# Side-chain replacements in an antibody Fv against a Listeria VRR-NUC domain-containing protein

The target, a VRR-NUC domain-containing protein from Listeria: MKENDIENYLIREVKKRKGVCLKWVSPGNSGVPDRIVMNQKADFFIELKKPGEEPSPLQKFWIRKLTDLNKLVFVIDSKEGVDVFIRDVFSR

The starting antibody Fv: VH: EVQLVQSGAEVKKPGSSVKVSCKASGYTFTYDYMHWVRQAPGQGLEWIGEIDISDGDTNYNQKFKDRATLTVDKSTSTAYMELSSLRSEDTAVYYCARGRSGITIIYPAAIWGQGTLVTVSS VL: DIQMTQSPSSVSASVGDRVTITCKASQGVSLLLAWYQQKPGKSPKLLIYAGFIRASGVPSRFSDSGSGTDFTLTISSLQPEDFATYFCQQYSSGTITFGGGTKVEIK

A model of the two together, with the target as the first chain:
Amino acid sequence: MKENDIENYLIREVKKRKGVCLKWVSPGNSGVPDRIVMNQKADFFIELKKPGEEPSPLQKFWIRKLTDLNKLVFVIDSKEGVDVFIRDVFSR
Amino acid sequence: EVQLVQSGAEVKKPGSSVKVSCKASGYTFTYDYMHWVRQAPGQGLEWIGEIDISDGDTNYNQKFKDRATLTVDKSTSTAYMELSSLRSEDTAVYYCARGRSGITIIYPAAIWGQGTLVTVSS
Amino acid sequence: DIQMTQSPSSVSASVGDRVTITCKASQGVSLLLAWYQQKPGKSPKLLIYAGFIRASGVPSRFSDSGSGTDFTLTISSLQPEDFATYFCQQYSSGTITFGGGTKVEIK
């Protein structure tokens, strides 16, 4: 449930900045990042975790794979992490 | 405040090894990547490798693969870089570096240690 | 290996000047480029990553343009604290290489 709070915060903060924050579901491919955030500049893959929790081995596989494909991938485990991401990505 | 504090300067003879430590404070080691980068005097930056703090998995620059060993001790929040078979051209400042507090990205590094001078001379 | 060619190697400039530094990659790196500032005796400081994202706390006079192979860092109005060496870094395809650096000196 605490992960859900962080996810809802991310969705709200992205919406405030007129971005898109969509759930990513890939049938048959467990462990893909939870969300794709989009703005006019780029697409961002977001893995959300409870505070202090590590990605599973399958989630790490996807994080590394997507990063090696030159995708922008972020792991966020707090509301403070969401604030950092939003400031970096949506700041002018 | 997140900080990386490195061990002190070292003077080494050719053929020996050095082990530089990098202690994190202001956060608990969880899922993150620690990078090691060196800078020879008057030269640019050279990436040595990275380590996944959560499981110890490493990725090395091919130039250093046979001589560098990256490790972590999660209980002390300390990362280590060992370089063996030292030569005079290994004289450099060695940095540890990681991503930003609160989010993890594999690259690039936002938080840097203060650097450790390693001098290799006969 | 992706090689990064940075130019110029040095530039002399006055406070208020517009300074432009370029990096050219030997192959495409997409948006996976970062810029660092380094003052003598200090660790590098991240300025810009992902080809456009200014790190928090970095003044708006620092900007980046380009994609693929050709990238430019611009300081729109040089300040006294901006005299430093600047490095680009590519992080495409699981590899990391740095440019040779550009030293910005006071004239």

The site on the target includes a helix bearing K60, R64, T67 and D68, largely hydrophobic strands bearing F44, L72, F74 and V75, and another helix bearing V84 and D88. Nearby loops supply the polar residues E54, N70 and D77. Antibody residues are marked heavy or light, and all others belong to the target. Numbering runs sequentially along each chain.

Each trial makes one replacement in the reference, the best design so far, which at first is the starting Fv. All structures and effects on binding are computed, and it would take experiments to confirm them.

1. Light Y49→F, in the framework, is predicted to leave the stability of the complex about the same, so the reference stays. Tyrosine rests against target D88 and hydrogen-bonds to it. Phenylalanine, lacking the hydroxyl, only grazes D88, and light S56 also loses its hydrogen bond there. These polar contacts appear dispensable while the aromatic ring remains.

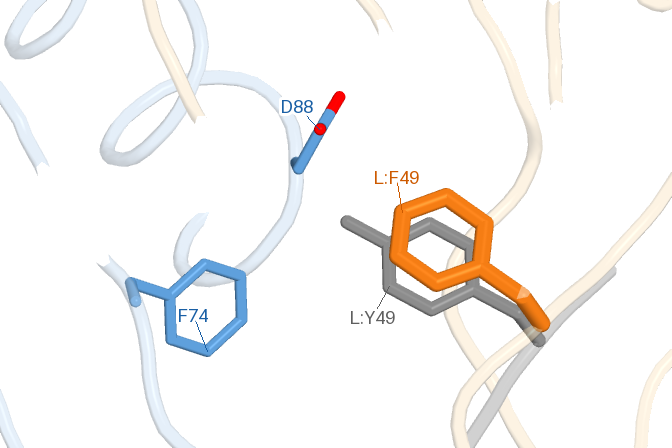
Light Y49→F beside target F74 and D88, with the old side chain gray, the new one orange and target residues blue. In every panel, a dashed line is a polar contact in that particular model; the text counts only contacts that most of the models share.

2. Heavy Y33→W, in CDR-H1, makes no clear difference to predicted stability and is not kept. Tyrosine hardly reaches target R64, whereas the larger tryptophan lies against it. An aromatic face can suit arginine, but added contact need not bring added stability.

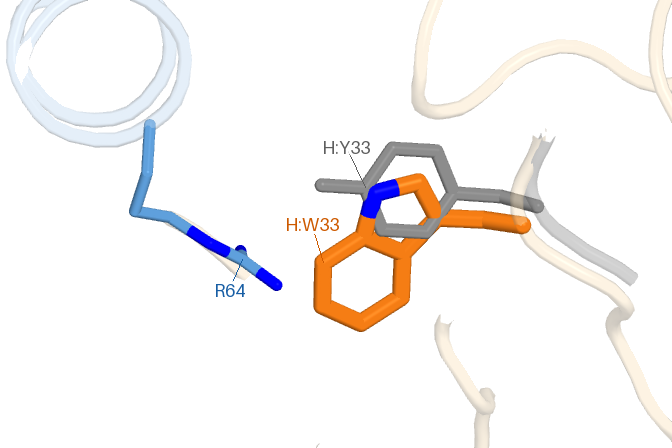
Heavy Y33→W beside target R64.

3. Light I53→V, in CDR-L2, is predicted to destabilize the complex, and isoleucine stays. Valine keeps the contact with target D88 and adds V89, while heavy G102 gains a backbone hydrogen bond with D77. These gains do not explain the result, although a side chain one carbon smaller may fill the space less well.

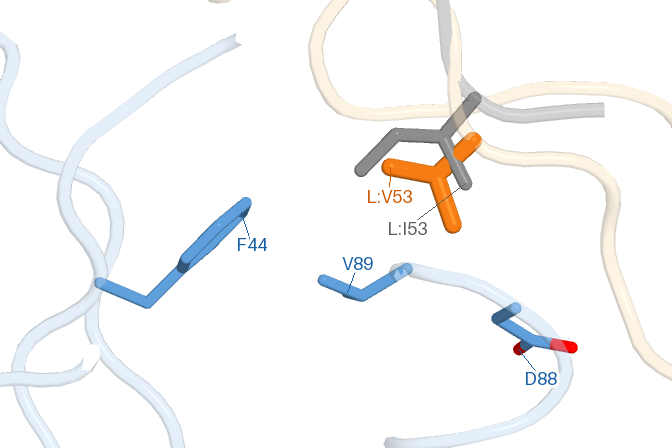
Light I53→V with target F44, D88 and V89.

4. Light L31→Y, in CDR-L1, is predicted to stabilize the complex, and this design becomes the reference. Leucine only brushes target K41, but tyrosine settles against L72. The longer aromatic side chain plausibly helps by covering hydrophobic strand surface that leucine leaves open.

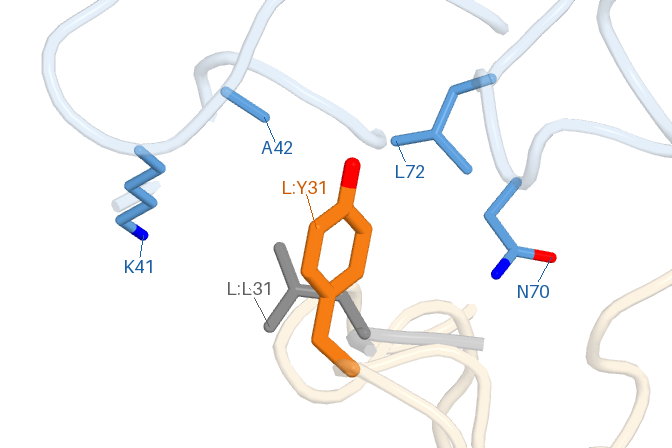
Light L31→Y with target K41, A42, N70 and L72.

5. In CDR-H3, heavy Y107→N is predicted to destabilize the complex and is dropped. Tyrosine hydrogen-bonds to target R64 and leans on T67, while the shorter asparagine loses R64 and scarcely meets T67. Reduced coverage of this helix is the likely cost, despite a new contact between light Y49 and target F74.

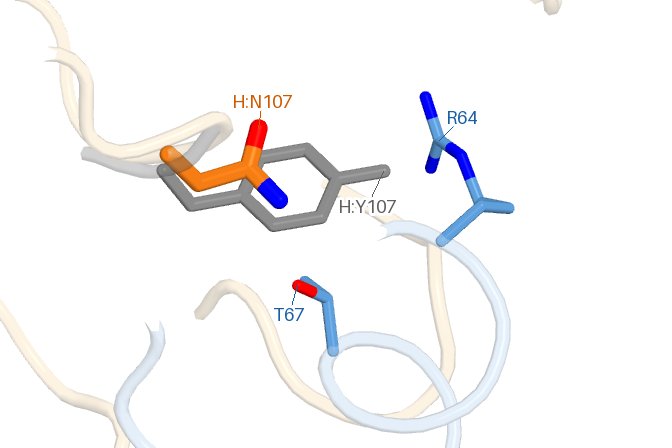
Heavy Y107→N beside target R64 and T67.

6. The CDR-L3 replacement light S92→D is predicted to stabilize the complex and joins light Y31 in the reference. Serine hydrogen-bonds to target N70, yet aspartate has no lasting target contact. Elsewhere, heavy S54 meets E54, heavy R100 meets V84, and heavy G102 forms a backbone hydrogen bond with D77. Meanwhile heavy K74 loses a salt bridge to E54, and heavy Y107 lets go of R64 and T67. The benefit may be indirect, since this mixed exchange offers no clear cause.

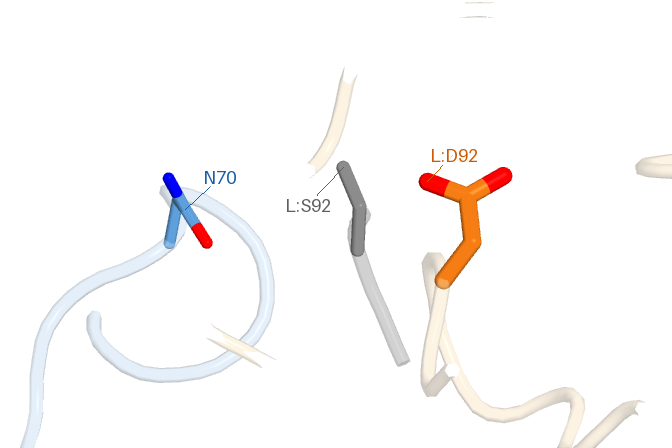
Light S92→D beside target N70.

7. Heavy T104→L, in CDR-H3, is predicted to destabilize the complex, so threonine remains. Its backbone hydrogen-bonds to that of target V75, whereas leucine lies against F74 instead. Heavy I105 gains contact with V75, but heavy G102 loses its bond to D77 and heavy I103 leaves F74 and I76. Small, beta-branched threonine favors an extended backbone and may hold this loop along the target strand better than a longer residue does.

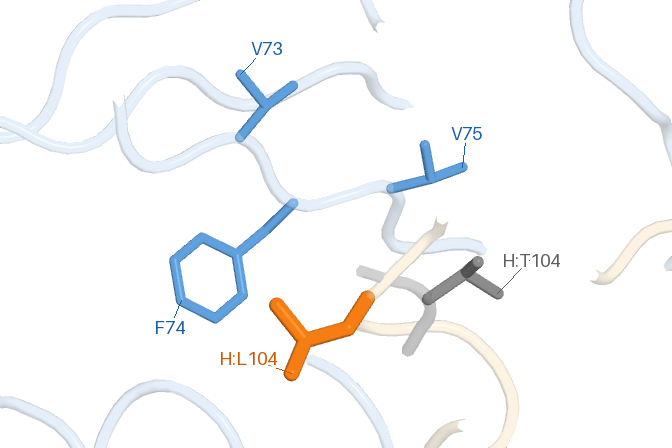
Heavy T104→L with target V73, F74 and V75.

8. With light L32→D in CDR-L1, the prediction is a destabilized complex, and the reference stands. Leucine touches target T67 and N70, while aspartate keeps only N70. Light Y31 recovers its contact with L72, which has lapsed in the reference. That is probably outweighed by losing nonpolar surface and placing a charge where it has no partner.

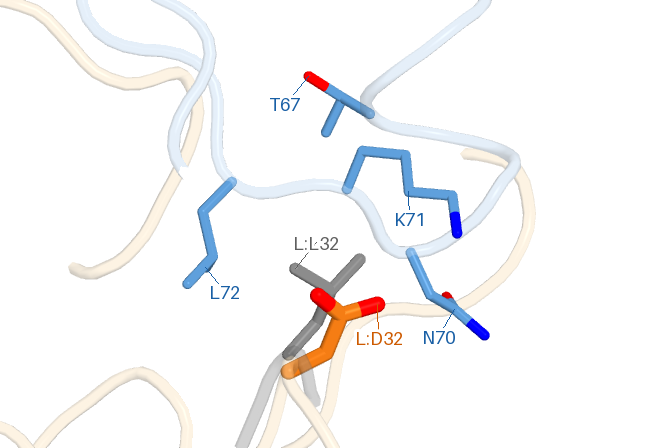
Light L32→D with target T67, N70, K71 and L72.

9. Light Y91→K, in CDR-L3, is predicted to destabilize the complex and is set aside. In the reference, tyrosine sits against target T67 and hydrogen-bonds to R64 and D68. Lysine gives up these contacts and brings a positive charge close to R64. Repulsion and lost packing probably both contribute, even though heavy Y33 gains a hydrogen bond to R64.

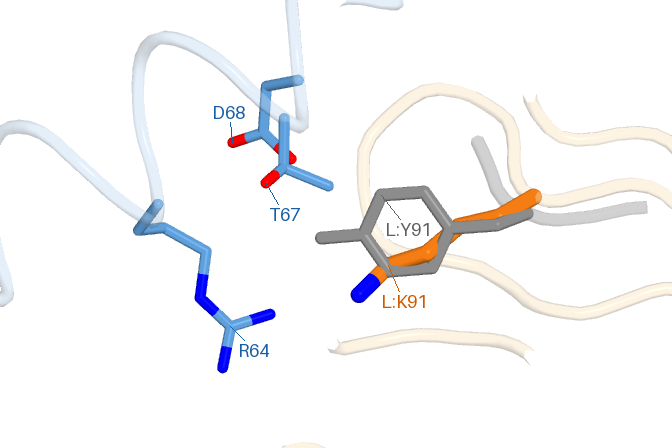
Light Y91→K with target R64, T67 and D68.

10. Predicted stability is essentially unchanged by light R54→N in CDR-L2, which is not carried forward. Both side chains make only glancing contact with target D88, so the arginine has no salt bridge there to lose. Light S56 loses a hydrogen bond to D88, again at little apparent cost.

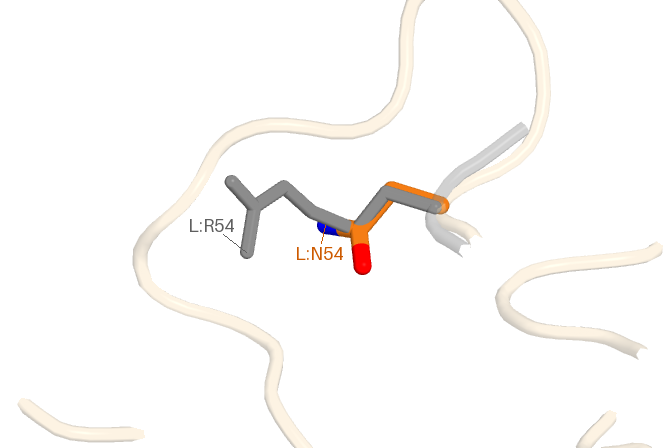
Light R54→N, with no target residue near enough to be drawn.

11. Light I53→V, now made in the reference carrying light Y31 and light D92, is predicted to destabilize the complex and is discarded. Either side chain rests on target D88, and light L32 loses contact with T67. The local contacts explain little, but the same result in two backgrounds suggests a preference for isoleucine's extra bulk.

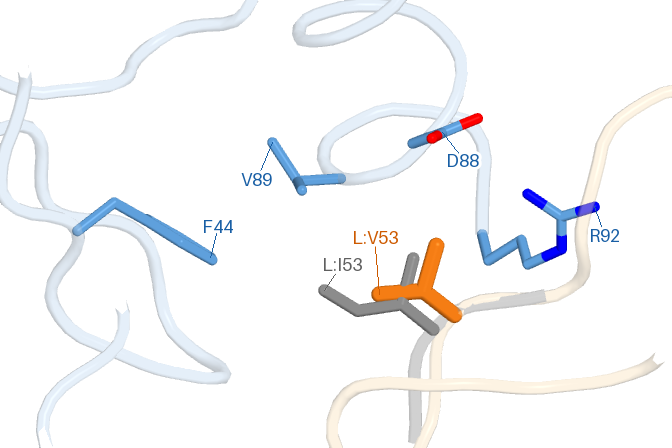
Light I53→V with target F44, D88, V89 and R92.

12. Heavy D52→E, in CDR-H2, is predicted to be roughly neutral, so aspartate stays. Both acids form a salt bridge with target K60. The longer glutamate also approaches the negative E54, while heavy G102 loses its backbone bond to D77 and heavy I103 leaves F85. Keeping the charge pair may be what makes these changes tolerable.

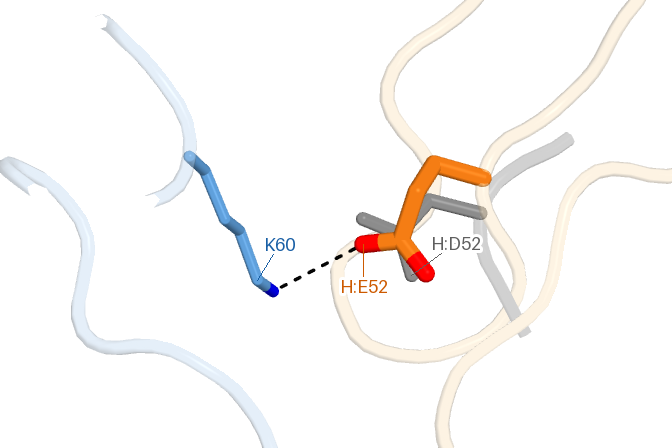
Heavy D52→E beside target K60.

13. In CDR-H1, heavy F29→S is predicted to stabilize the complex and enters the reference. Phenylalanine has no persistent target contact, whereas serine hydrogen-bonds to D77. Heavy Y27 also bonds to D77, heavy T30 meets G52 and heavy Y31 meets I63, though heavy I103 leaves I76. A hydroxyl suits the target's carboxylate, and removing the bulky ring may let the whole loop settle closer.

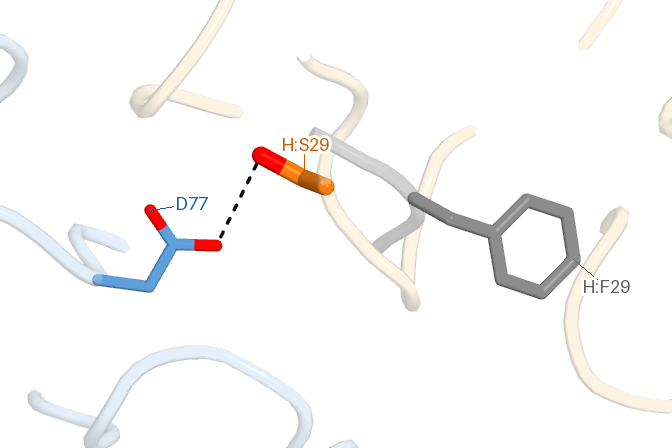
Heavy F29→S beside target D77, with the earlier antibody superimposed on the new pose.

14. Light F52→V, in CDR-L2, has little predicted effect on stability and is not adopted. Phenylalanine spreads across target K41, A42, F44 and L72, while valine merely skims K41. The contacts do not explain why so much packing can go, but the result suggests that this ring contributes less than its footprint implies.

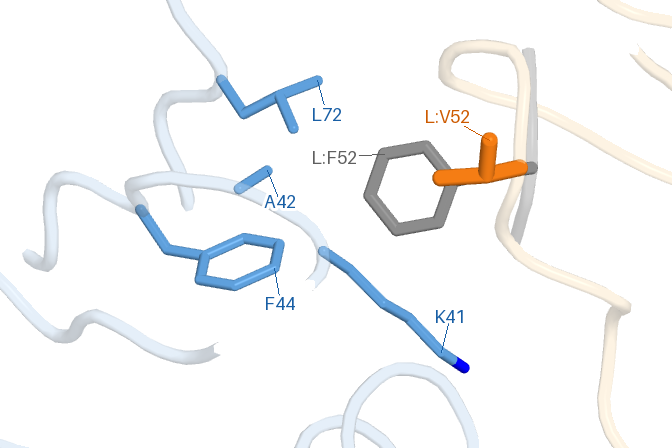
Light F52→V with target K41, A42, F44 and L72.

15. Heavy T104→R, in CDR-H3, is predicted to destabilize the complex, leaving the reference as it is. Arginine preserves the backbone hydrogen bond with target V75, and heavy I103 gains G81. However, heavy T30 loses its hydrogen bond to the G52 backbone, and heavy Y31 parts from I63. Since leucine and arginine both fare worse, the V75 bond alone cannot account for the preference, and threonine's compact shape is a likelier reason.

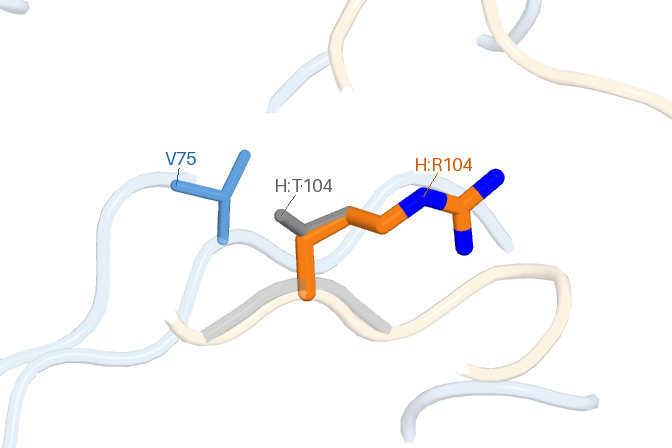
Heavy T104→R beside target V75.

16. The framework replacement light Y49→R is predicted to destabilize the complex and is not retained. Tyrosine now lies against target F74 and D88 and hydrogen-bonds to the latter. Arginine trades this for a salt bridge with D88, while heavy R100 loses its own bridge and light S56 its hydrogen bonds to that residue. The new charge seems to displace existing partners while sacrificing the ring's packing.

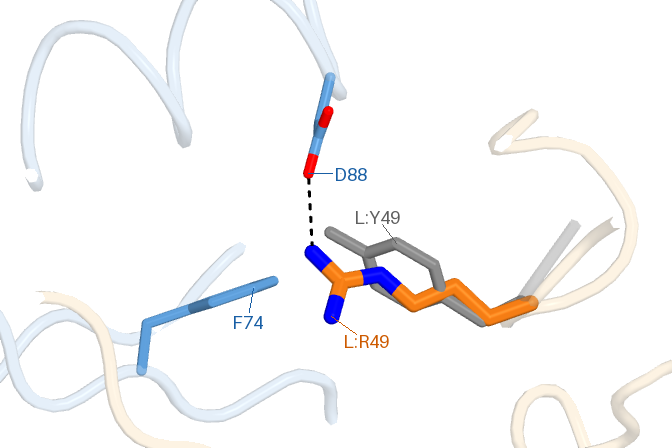
Light Y49→R beside target F74 and D88.

17. For heavy S54→D in CDR-H2, the predicted effect is to destabilize the complex, so serine stays. Its hydroxyl hydrogen-bonds to both target E54 and K60. Aspartate forms a salt bridge with K60 but presses a negative charge against E54, and heavy T30 loses its bond to the G52 backbone. A neutral group that can donate and accept hydrogen bonds probably fits better between opposite charges.

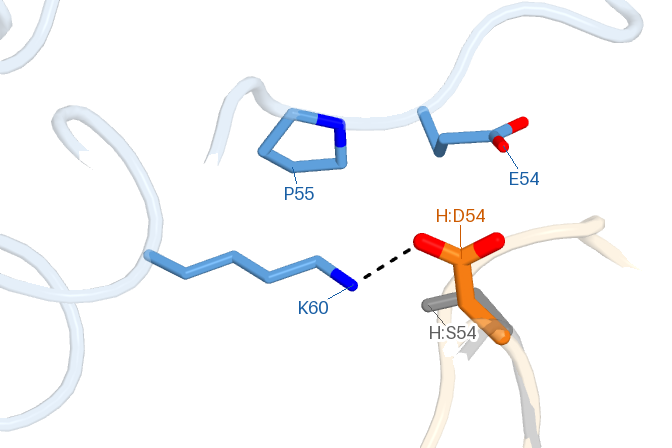
Heavy S54→D with target E54, P55 and K60.

18. Light Y49→L, in the framework, is predicted to destabilize the complex and is left out. Tyrosine's contacts with target F74 and D88 give way to a faint touch on L72. Light I53 gains contact with L72, but light S56 loses its hydrogen bonds to D88. With phenylalanine tolerated earlier and arginine disfavored, this position appears to need an aromatic ring more than hydrophobicity alone.

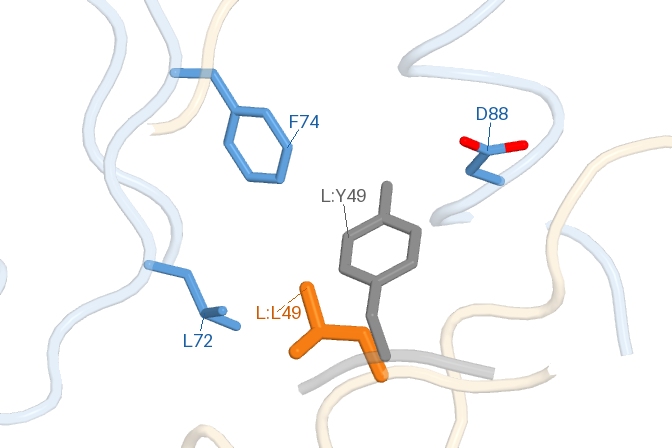
Light Y49→L with target L72, F74 and D88.

The best design carries light L31→Y, light S92→D and heavy F29→S. It is predicted to form a far more stable complex than the starting Fv, and its interface is modelled with confidence.

Its sequence: VH: EVQLVQSGAEVKKPGSSVKVSCKASGYTSTYDYMHWVRQAPGQGLEWIGEIDISDGDTNYNQKFKDRATLTVDKSTSTAYMELSSLRSEDTAVYYCARGRSGITIIYPAAIWGQGTLVTVSS VL: DIQMTQSPSSVSASVGDRVTITCKASQGVSYLLAWYQQKPGKSPKLLIYAGFIRASGVPSRFSDSGSGTDFTLTISSLQPEDFATYFCQQYDSGTITFGGGTKVEIK

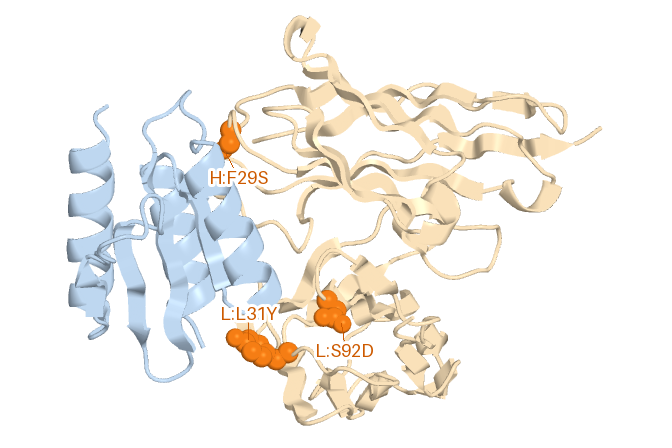
The whole final complex, with the target pale blue, the antibody pale orange and the side chains that differ from the start as orange spheres.

Against this target, the predictions favor a CDR-H3 that runs along the exposed strand. Heavy G102 and heavy T104 pair with the backbones of D77 and V75, and compact threonine is preferred to leucine or arginine. Heavy I103 and heavy I105 cover F74, joined by an aromatic ring at light 49. Nearby, target D88 pairs with heavy R100 and touches light 53, where isoleucine is preferred to valine.

Around the target's charged residues, the favored design places acids at heavy 50, 52 and 55 opposite R64 and K60, a neutral serine at heavy 54 between E54 and K60, and tyrosine at light 91 across R64, T67 and D68. A small hydroxyl-bearing residue at heavy 29 engages D77. Leucine at light 32 and tyrosine at heavy 107 fare better than the short polar residues tried. Light Y31 and light D92 are each favored when introduced, although neither they nor heavy Y107 hold a steady target contact in the final model.

The predictions argue against placing a positive charge beside R64, pressing an acid against E54 from heavy 54, or trading the ring at light 49 for a rival partner to D88. They favor keeping the central packing intact while adjusting the loops around it.